The starting design is a nanobody modelled against a nitroreductase from Oscillospiraceae.

Target sequence: MDVIGAMKARRSVRSYLPRKVEQEKLNAVLEAVRLTPSRHNDQNIRVIVVRDSALKQQIRQQAETQPMVEEADVLLVFCATDRTDFVMPCGQYGYVVDMSLATGFALLEAAEQGLDTCIICAFREDAVKDLLHVPASARVVSMVALGYGADNSPRKKKRIWKKSSAMTGFKGGNKNGSFR

Starting nanobody: EVQLVESGGGVVQPGGSLRLSCAASGFKVGLHSMYWYRQAAGIERELIASILFDHEISYVDSVKGRFTISRDNSENTMYLQMNSLRAEDTGLYYCAKALADVIRDGYQGGRGLLVWGQGTLVTVSS

The predicted pose of the binder on its target:
């Protein structure tokens, strides 16, 4: 499928079948992560692949996160191990940008492979690091449940682009005040 | 529950052969990274052979060409064929299963957390 087709097909799947992910499909997802652009072309990406059922159960429970963490065949844990104190000239942490791109590439390649995913950003980082022996200097930015979904919930409707004048684009937003 | 049970250890003369087995339960051996370690008296466990979840195999130099790691998905068992045994191969041999695999640089991954078997003793003596 084309890139926009993969973006349209991808949805957050929160219930999974016990079916195992084929190795060639997992390899394709990991290759997409390797191809992620990096600001420094640094080798700071670590992806922890967790398939062990008991360990996934411990992560779900101790990191106080959602059931798909233990239900999906594969859990991918995205870690930055280098330059986690680097602040870009724009004031943002560089590793957050790099790891977010890596996570996004994994989601899209999974869709191309006919796999289902859910990105997980709500978790106790200290618990994940303890269970996976991630060094104190490293950061866990996101996790991805990866497998074959049992949930056929329709994709949520996307918001439509709104047009605003330069004078009101940030000031005159709705009551939420958010930029989309 | 994940369990690993080693067998096939014993006493053998230098130059001899042994085949170790690691019978697994609670997971499928073909889907996970697995390892053979050995421990001589008074020394920390040494990794000697690996077969990764993507099927890549590696050995430490001291056993390369003499030892062969393999696995049989139908019997859910990993093996270590040990040929041309030497006195320095004497020790307690453990199999291990990775609970997680660390991937970096798109090549050789680091070892994650391990589950261990009980070990099987290999003695190479005349």
């Amino acid at each position: 499928m084309d890139v926009i087709g993969a973006m349209k097909a991808r949805r957050s799947v929160r219930s999974y079948l016990p079916r195992k992910v084929e190795q060639e499909k997992l390899n394709a997802v990991l290759e997409a992560v390797r191809l992620t652009p990096s600001r420094h072309n640094d080798q700071n990406i670590r992806v922890i692949v967790v398939r062990d059922s008991a360990l996934k159960q411990q992560i779900r429970q101790q990191a106080e996160t959602q059931p798909m963490v233990e239900e999906a065949d594969v859990l991918l844990v995205f870690c930055a191990t280098d330059r986690t104190d680097f602040v870009m000239p724009c004031g943002q942490y560089g590793y957050v940008v790099d790891m977010s791109l890596a996570t996004g590439f994994a989601l899209l390649e999974a869709a191309e492979q006919g796999l289902d995913t859910c990105i997980i950003c709500a978790f106790r980082e200290d618990a994940v690091k303890d269970l996976l022996h991630v060094p104190a200097s490293a950061r866990v930015v996101s996790m991805v449940a990866l497998g074959y979904g049992a949930d056929n919930s329709p994709r949520k409707k996307k918001r439509i682009w709104k047009k605003s004048s330069a004078m009101t684009g940030f000031k005159g937003g709705n009551k939420n005040g958010s930029f989309r | 529950e994940v369990q690993l049970v080693e067998s096939g250890g014993g006493v053998v003369q230098p130059g001899g052969s042994l085949r170790l087995s690691c019978a697994a339960s609670g997971f499928k051996v073909g889907l996970h990274s697995m390892y053979w370690y050995r421990q001589a008296a008074g020394i920390e466990r040494e990794l000697i052979a690996s077969i990764l979840f993507d099927h890549e195999i590696s050995y430490v130099d001291s056993v390369k060409g003499r030892f062969t790691i393999s696995r049989d998905n139908s019997e859910n068992t990993m093996y270590l064929q040990m040929n041309s045994l030497r006195a320095e191969d004497t020790g307690l041999y453990y199999c291990a299963k990775a609970l997680a695999d660390v991937i970096r640089d798109g090549y050789q991954g680091g070892r994650g957390l391990l589950v261990w078997g009980q070990g099987t003793l290999v003695t190479v003596s005349s």

All structures and binding effects described here come from computation, not measurement. Residues are numbered sequentially along each chain, without an antibody numbering scheme.

The nanobody lays CDR3 along a target strand, with D101 and I103 forming backbone hydrogen bonds to target V49 and V47. In the same loop, V102 and R104 rest against target R46, K97 and L99 meet target D52, and L113 sits on target L132 and H133. From CDR1, L31 and H32 touch target R51, while F53 of CDR2 leans on a target helix. Each mutant is made from the best design so far, called the template, and compared with it.

Q: What does R104V do in CDR3?

A: Predicted binding is essentially unchanged, and the template stays. The arginine lies against the like-charged target R46. Valine removes that charge and keeps the contact, while binder I103 gains packing against target V47, but these changes bring no net benefit.

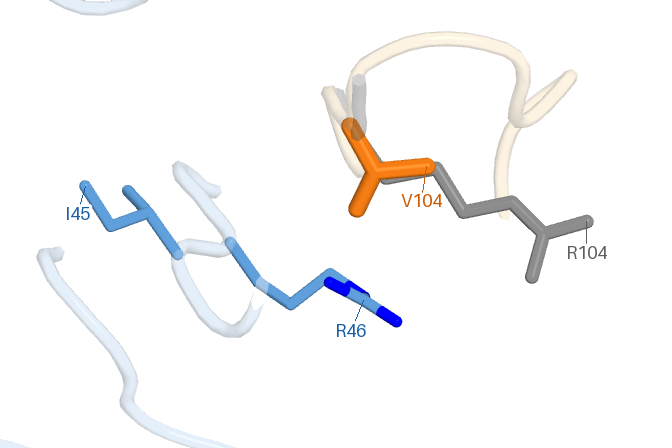
R104V beside target I45 and R46, with the old side chain gray, the new one orange and target residues blue. Each close-up shows one of several predicted models, with close polar atoms joined by dashes; the description keeps to bonds found in a majority of the models.

Q: How does K28T/L113M compare?

A: It scores far below the template. Binder K28 has no lasting contact, whereas L113 rests on target L132 and H133. The mutant cannot be placed reliably on the target. Flexible methionine may fit less well than branched leucine, though the edits are not tested separately.

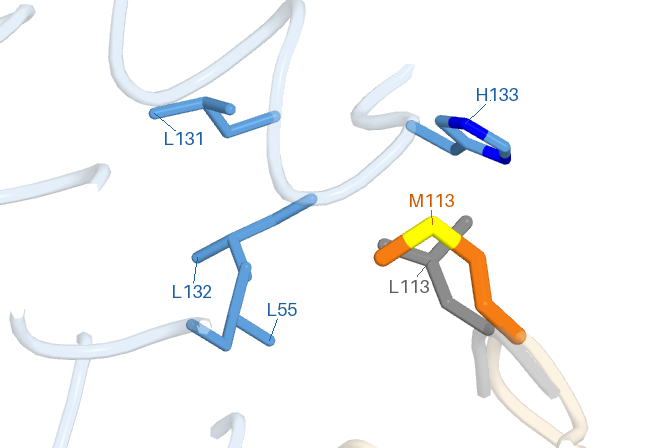
L113M near target L55, L131, L132 and H133.

Q: What if CDR3 takes K97S/L113K?

A: This pair is expected to reduce affinity sharply. Serine cannot keep the lysine's salt bridge to target D52, and the new lysine brings charge to where leucine meets target L132. Either could explain why no dependable binding pose emerges.

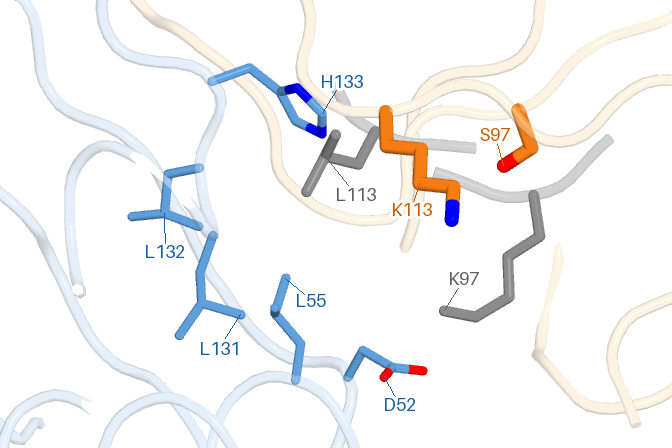
K97S and L113K with target D52, L132 and H133.

Q: How do the conservative edits L31I/F53W fare?

A: Predicted binding is greatly reduced. In the template, L31 touches target K20 and R51, and F53 covers target Q23, L26 and L30 on the helix. The mutant's placement is uncertain. Both side chains remain hydrophobic, so altered branching or a larger ring may be the difficulty.

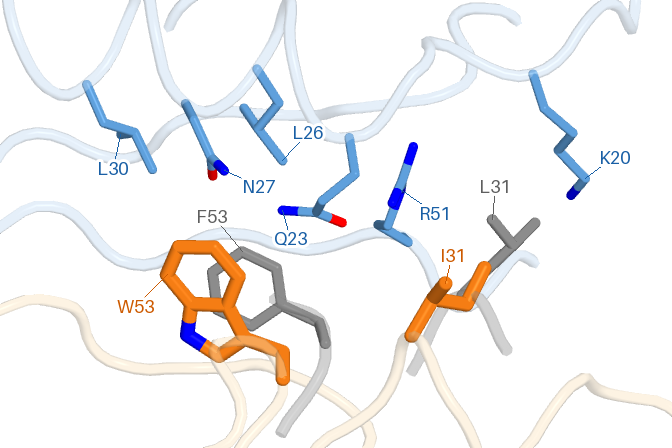
L31I and F53W with target K20, Q23, L26, L30 and R51.

Q: What happens with L31I/A100R?

A: The mutant scores far below the template. Binder A100 lies just within reach of a hydrophobic patch that includes target I48, V50, L55 and L132, where a long, charged arginine plausibly fits badly. With no trustworthy pose and L31I also present, that remains an inference.

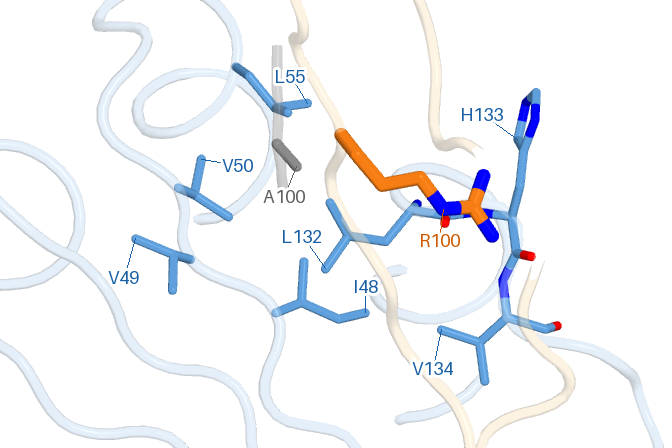
A100R laid onto the template's pose, among target I48, V49, V50, L55 and L132.

Q: What comes of reversing a charge with R104E?

A: The edit is predicted to weaken binding severely. Glutamate might seem a natural partner for target R46, yet the mutant finds no convincing pose. Since valine is tolerated here, losing arginine is unlikely to be the cause, and the contacts do not explain the result.

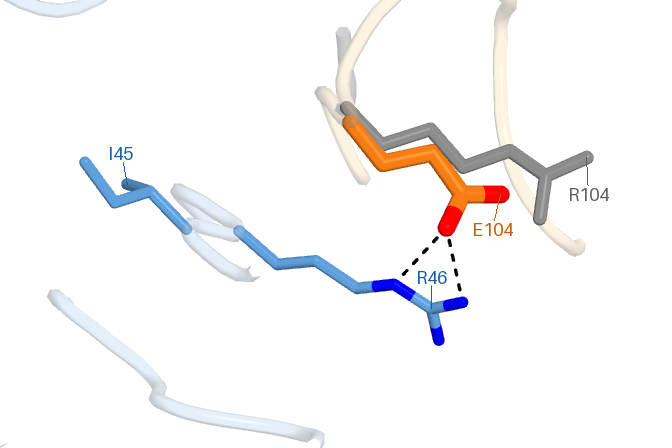
R104E next to target I45 and R46.

Q: How does a larger side chain, V102Y, affect the design?

A: Predicted binding is improved, and this mutant becomes the template. Valine touches target R46, whereas tyrosine lies against target I48 and forms a hydrogen bond to the backbone of target L132. Its ring seems to suit the hydrophobic strand surface while carrying a hydroxyl to the neighbouring loop.

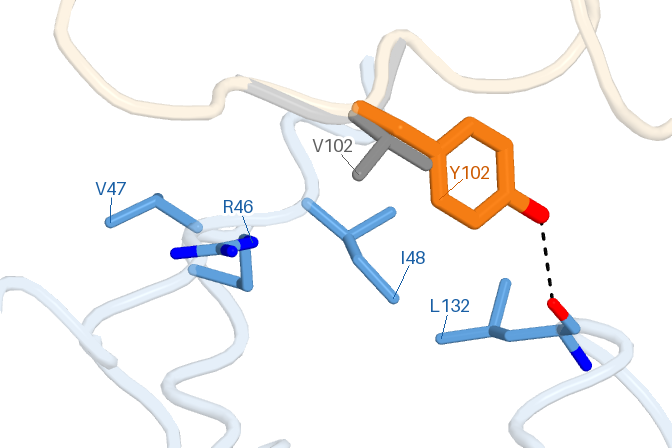
V102Y with target R46, V47, I48 and L132.

Q: What follows from D101E/Y107N?

A: Affinity is expected to fall steeply. Binder D101 pairs with target V49 through its backbone, while Y107 has no persistent contact. Glutamate could in principle make the same bond, so the contacts leave it unclear why this mutant lacks a reliable pose.

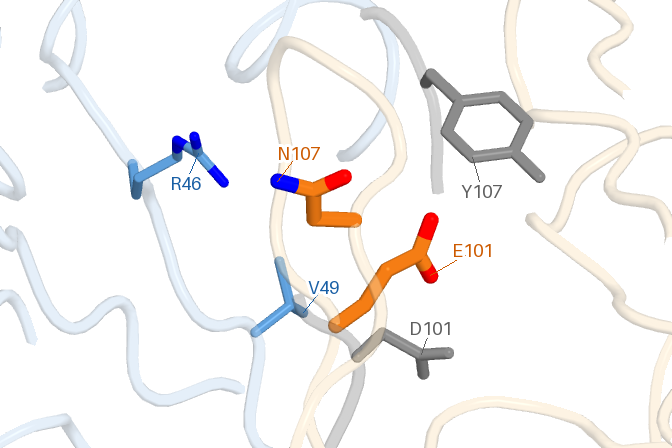
D101E and Y107N near target R46 and V49.

Q: What does Q108W do further along CDR3?

A: It is expected to enhance affinity and is carried forward. Glutamine makes no consistent contact, but tryptophan spreads across target R46, I48, C79, T81, V134 and P135. Binder I103 also reaches target L30. The broad indole ring probably helps by covering a largely nonpolar surface.

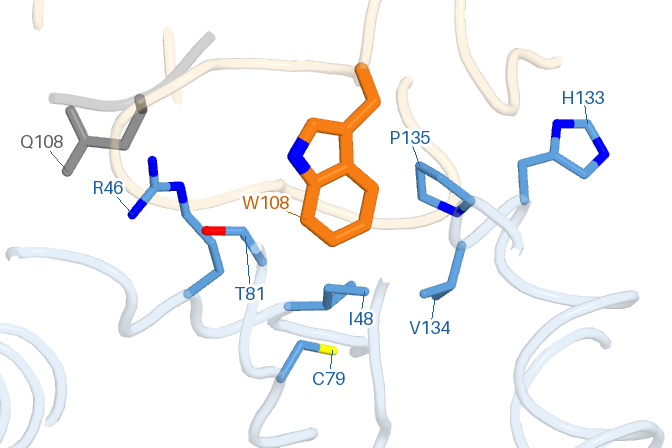
Q108W, with the old binder laid onto the new pose, among target R46, I48, C79, V134 and P135.

Q: Where does Y102W/L113R stand?

A: It scores far below the template. Tryptophan lacks the hydroxyl that tyrosine can offer the backbone of target L132, and arginine puts a charge where leucine lies against that same residue. No clear pose is found, and either edit could be responsible.

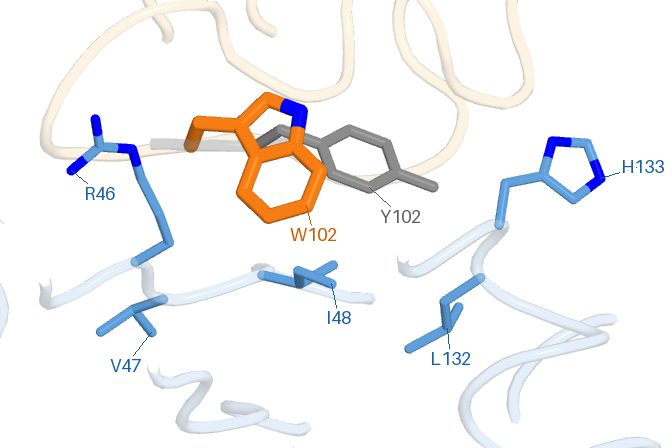
Y102W beside target R46, I48, L132 and H133.

Q: What is the effect of D54Q/K97H?

A: Predicted binding is much reduced. Binder D54 only grazes target Q23 and N27, while K97 forms the salt bridge to target D52. Histidine, shorter and mostly uncharged, is the likelier cause, although the edits come together and the mutant's position is unresolved.

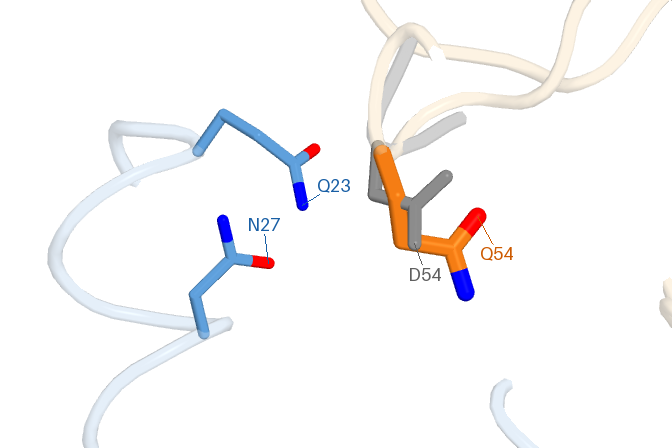
D54Q laid onto the template's pose, near target Q23 and N27.

Q: What if H55G removes a side chain from CDR2?

A: The mutant scores about level with the template, which is retained. Histidine just brushes target Q23, and glycine has no stable contact, so this side chain appears to contribute little.

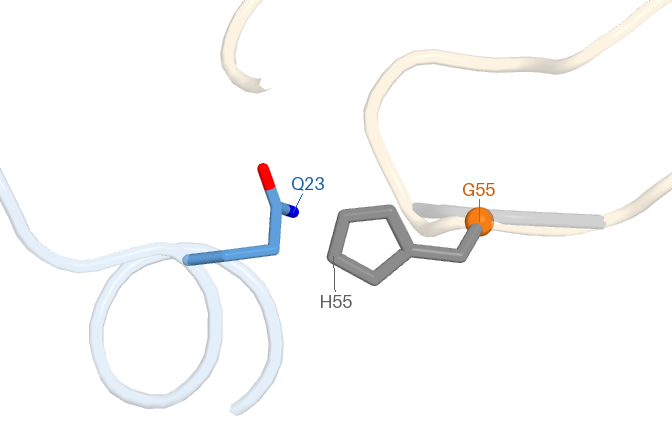
H55G next to target Q23.

Q: How does Y107V/L113G turn out?

A: The pair is predicted to weaken binding greatly. Neither tyrosine nor valine at binder position 107 holds a steady contact. Glycine at 113 gives up leucine's packing on target L132 and H133, leaving only a faint touch on the histidine, which points to L113G as the probable cause.

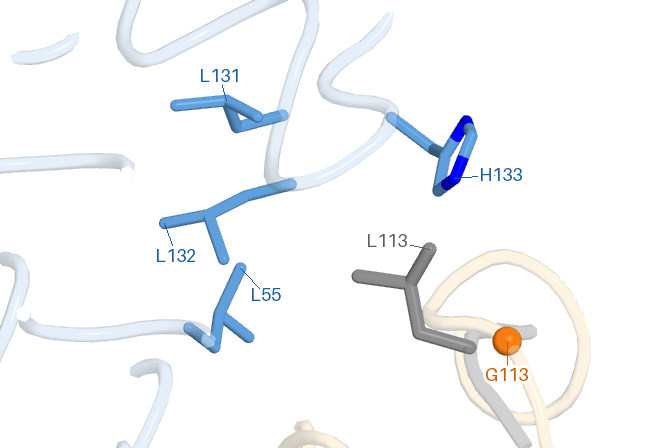
L113G with target L55, L131, L132 and H133.

Q: What about L99Y/I103P?

A: These edits are expected to reduce affinity by a wide margin. Binder L99 rests on target D52, and I103 bonds to the backbone of target V47. Proline lacks an amide hydrogen and could disrupt strand pairing, while tyrosine may crowd its site. Without a credible pose, neither idea can be confirmed.

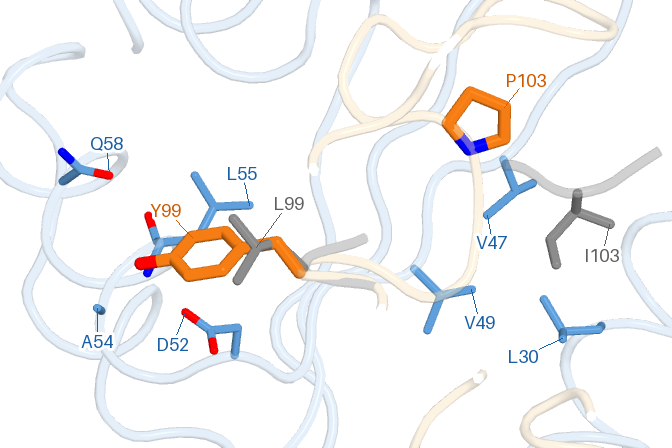
L99Y and I103P laid onto the template's pose, with target L30, V47, V49 and D52.

Q: How does H32F/R104G change the picture?

A: It scores above the template and replaces it. Phenylalanine keeps histidine's contact with target R51 and adds target D52. Glycine gives up the hydrogen bond that arginine by now makes to the backbone of target Q43, but removes the like charge beside target R46. The backbones of binder G104 and D105 both gain hydrogen bonds to that arginine, while I103 loses contact with target L30. Either edit may supply the benefit.

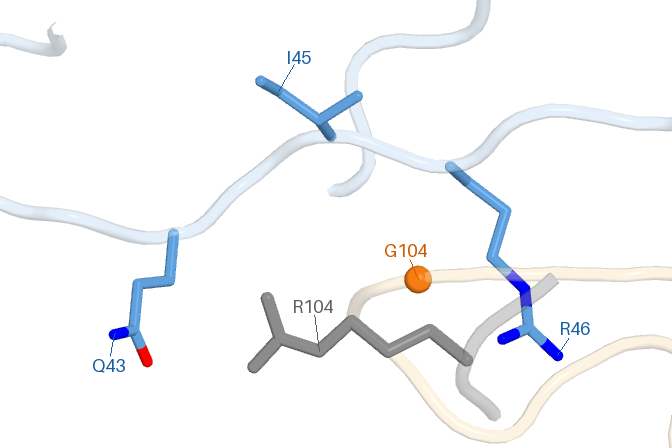
R104G beside target Q43, I45 and R46.

Q: What does an acidic side chain bring in Y102E?

A: Predicted binding is sharply reduced. Glutamate forms a salt bridge with target R46, but tyrosine's contacts with target I48 and L132 disappear, and binder F53 loses touch with target Q23. An ion pair apparently cannot replace the ring and its hydrogen bond.

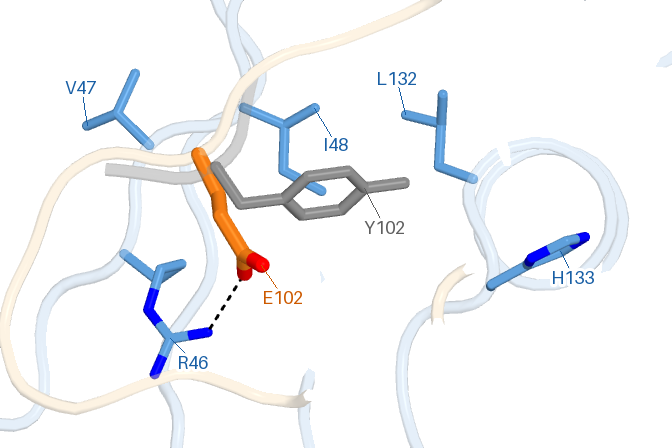
Y102E with target R46, I48 and L132.

Q: How does K28D/Y107N perform?

A: The pair is predicted to strengthen binding, and both edits enter the template. Aspartate lightly touches target K20, where lysine had no regular contact, so a better charge match may help. Binder position 107 skims target R46 before and after. Such slight contacts do not settle the cause.

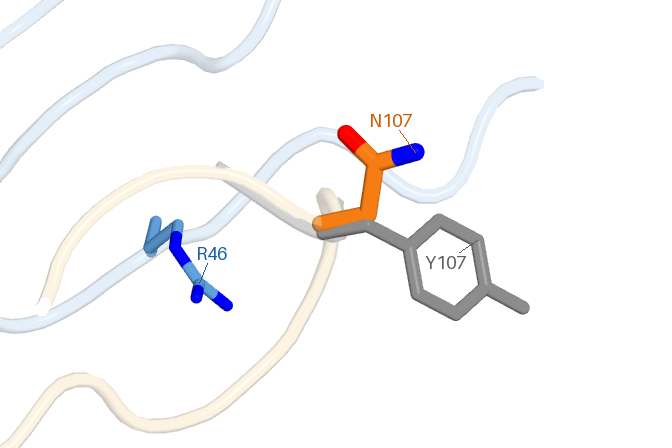
Y107N near target R46.

Q: What results from G104F/L113N?

A: The mutant scores below the template and is set aside. Phenylalanine reaches target V33, R34 and V47 in place of glycine's backbone bond to target R46, and binder I103 gains packing on the strand. Binder D105 trades contacts with target Q43 and N44 for packing on R46, while asparagine loses leucine's hold on target L132 and H133. The losses seem to outweigh the gains, though G104F alone is untested.

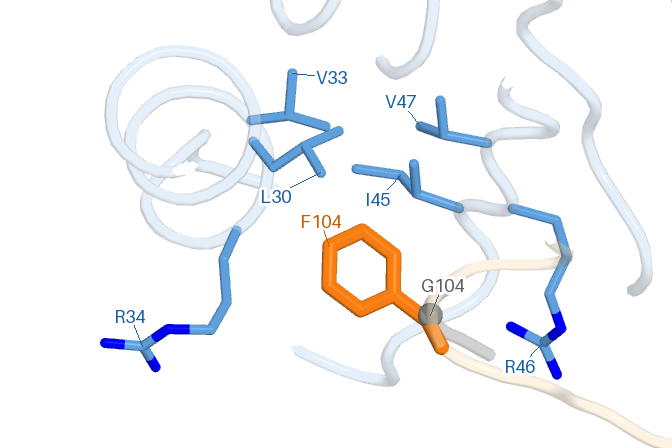
G104F among target L30, V33, R34, R46 and V47.

The best design of the series carries K28D/H32F/V102Y/R104G/Y107N/Q108W. It scores far above the start, and its interface is predicted with confidence.

Final nanobody: EVQLVESGGGVVQPGGSLRLSCAASGFDVGLFSMYWYRQAAGIERELIASILFDHEISYVDSVKGRFTISRDNSENTMYLQMNSLRAEDTGLYYCAKALADYIGDGNWGGRGLLVWGQGTLVTVSS

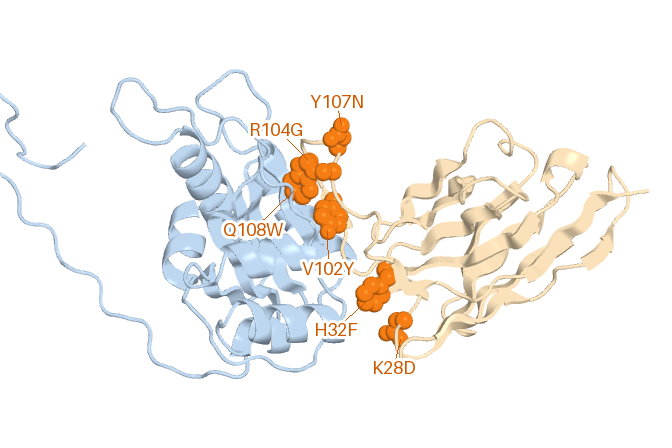
The whole final complex, with the target pale blue, the binder pale orange and side chains that differ from the start as orange spheres.

For this target, the predictions favor a CDR3 that pairs backbone to backbone with the strand, through binder D101, I103 and D105 against target V49, V47 and I45. Aromatic side chains cover the adjoining surface: tyrosine at 102 spans target I48 and L132, and tryptophan at 108 reaches target C79, V134 and P135. Target R46 is met by backbone hydrogen bonds from binder G104, D105, G106 and W108.

Around that core, the favored binder keeps leucine at 113 against target L132 and H133, lysine at 97 for target D52, and phenylalanine at 53 on the helix. Hydrophobic L31, F32 and L99 lie along target R51 and D52. The predictions argue against glutamate at binder positions 102 and 104, despite the nearby arginine. With less certainty, because the evidence comes from paired edits, they also discourage replacing binder L113, K97, L31, F53 or D101, placing arginine at 100, or putting proline into the paired strand.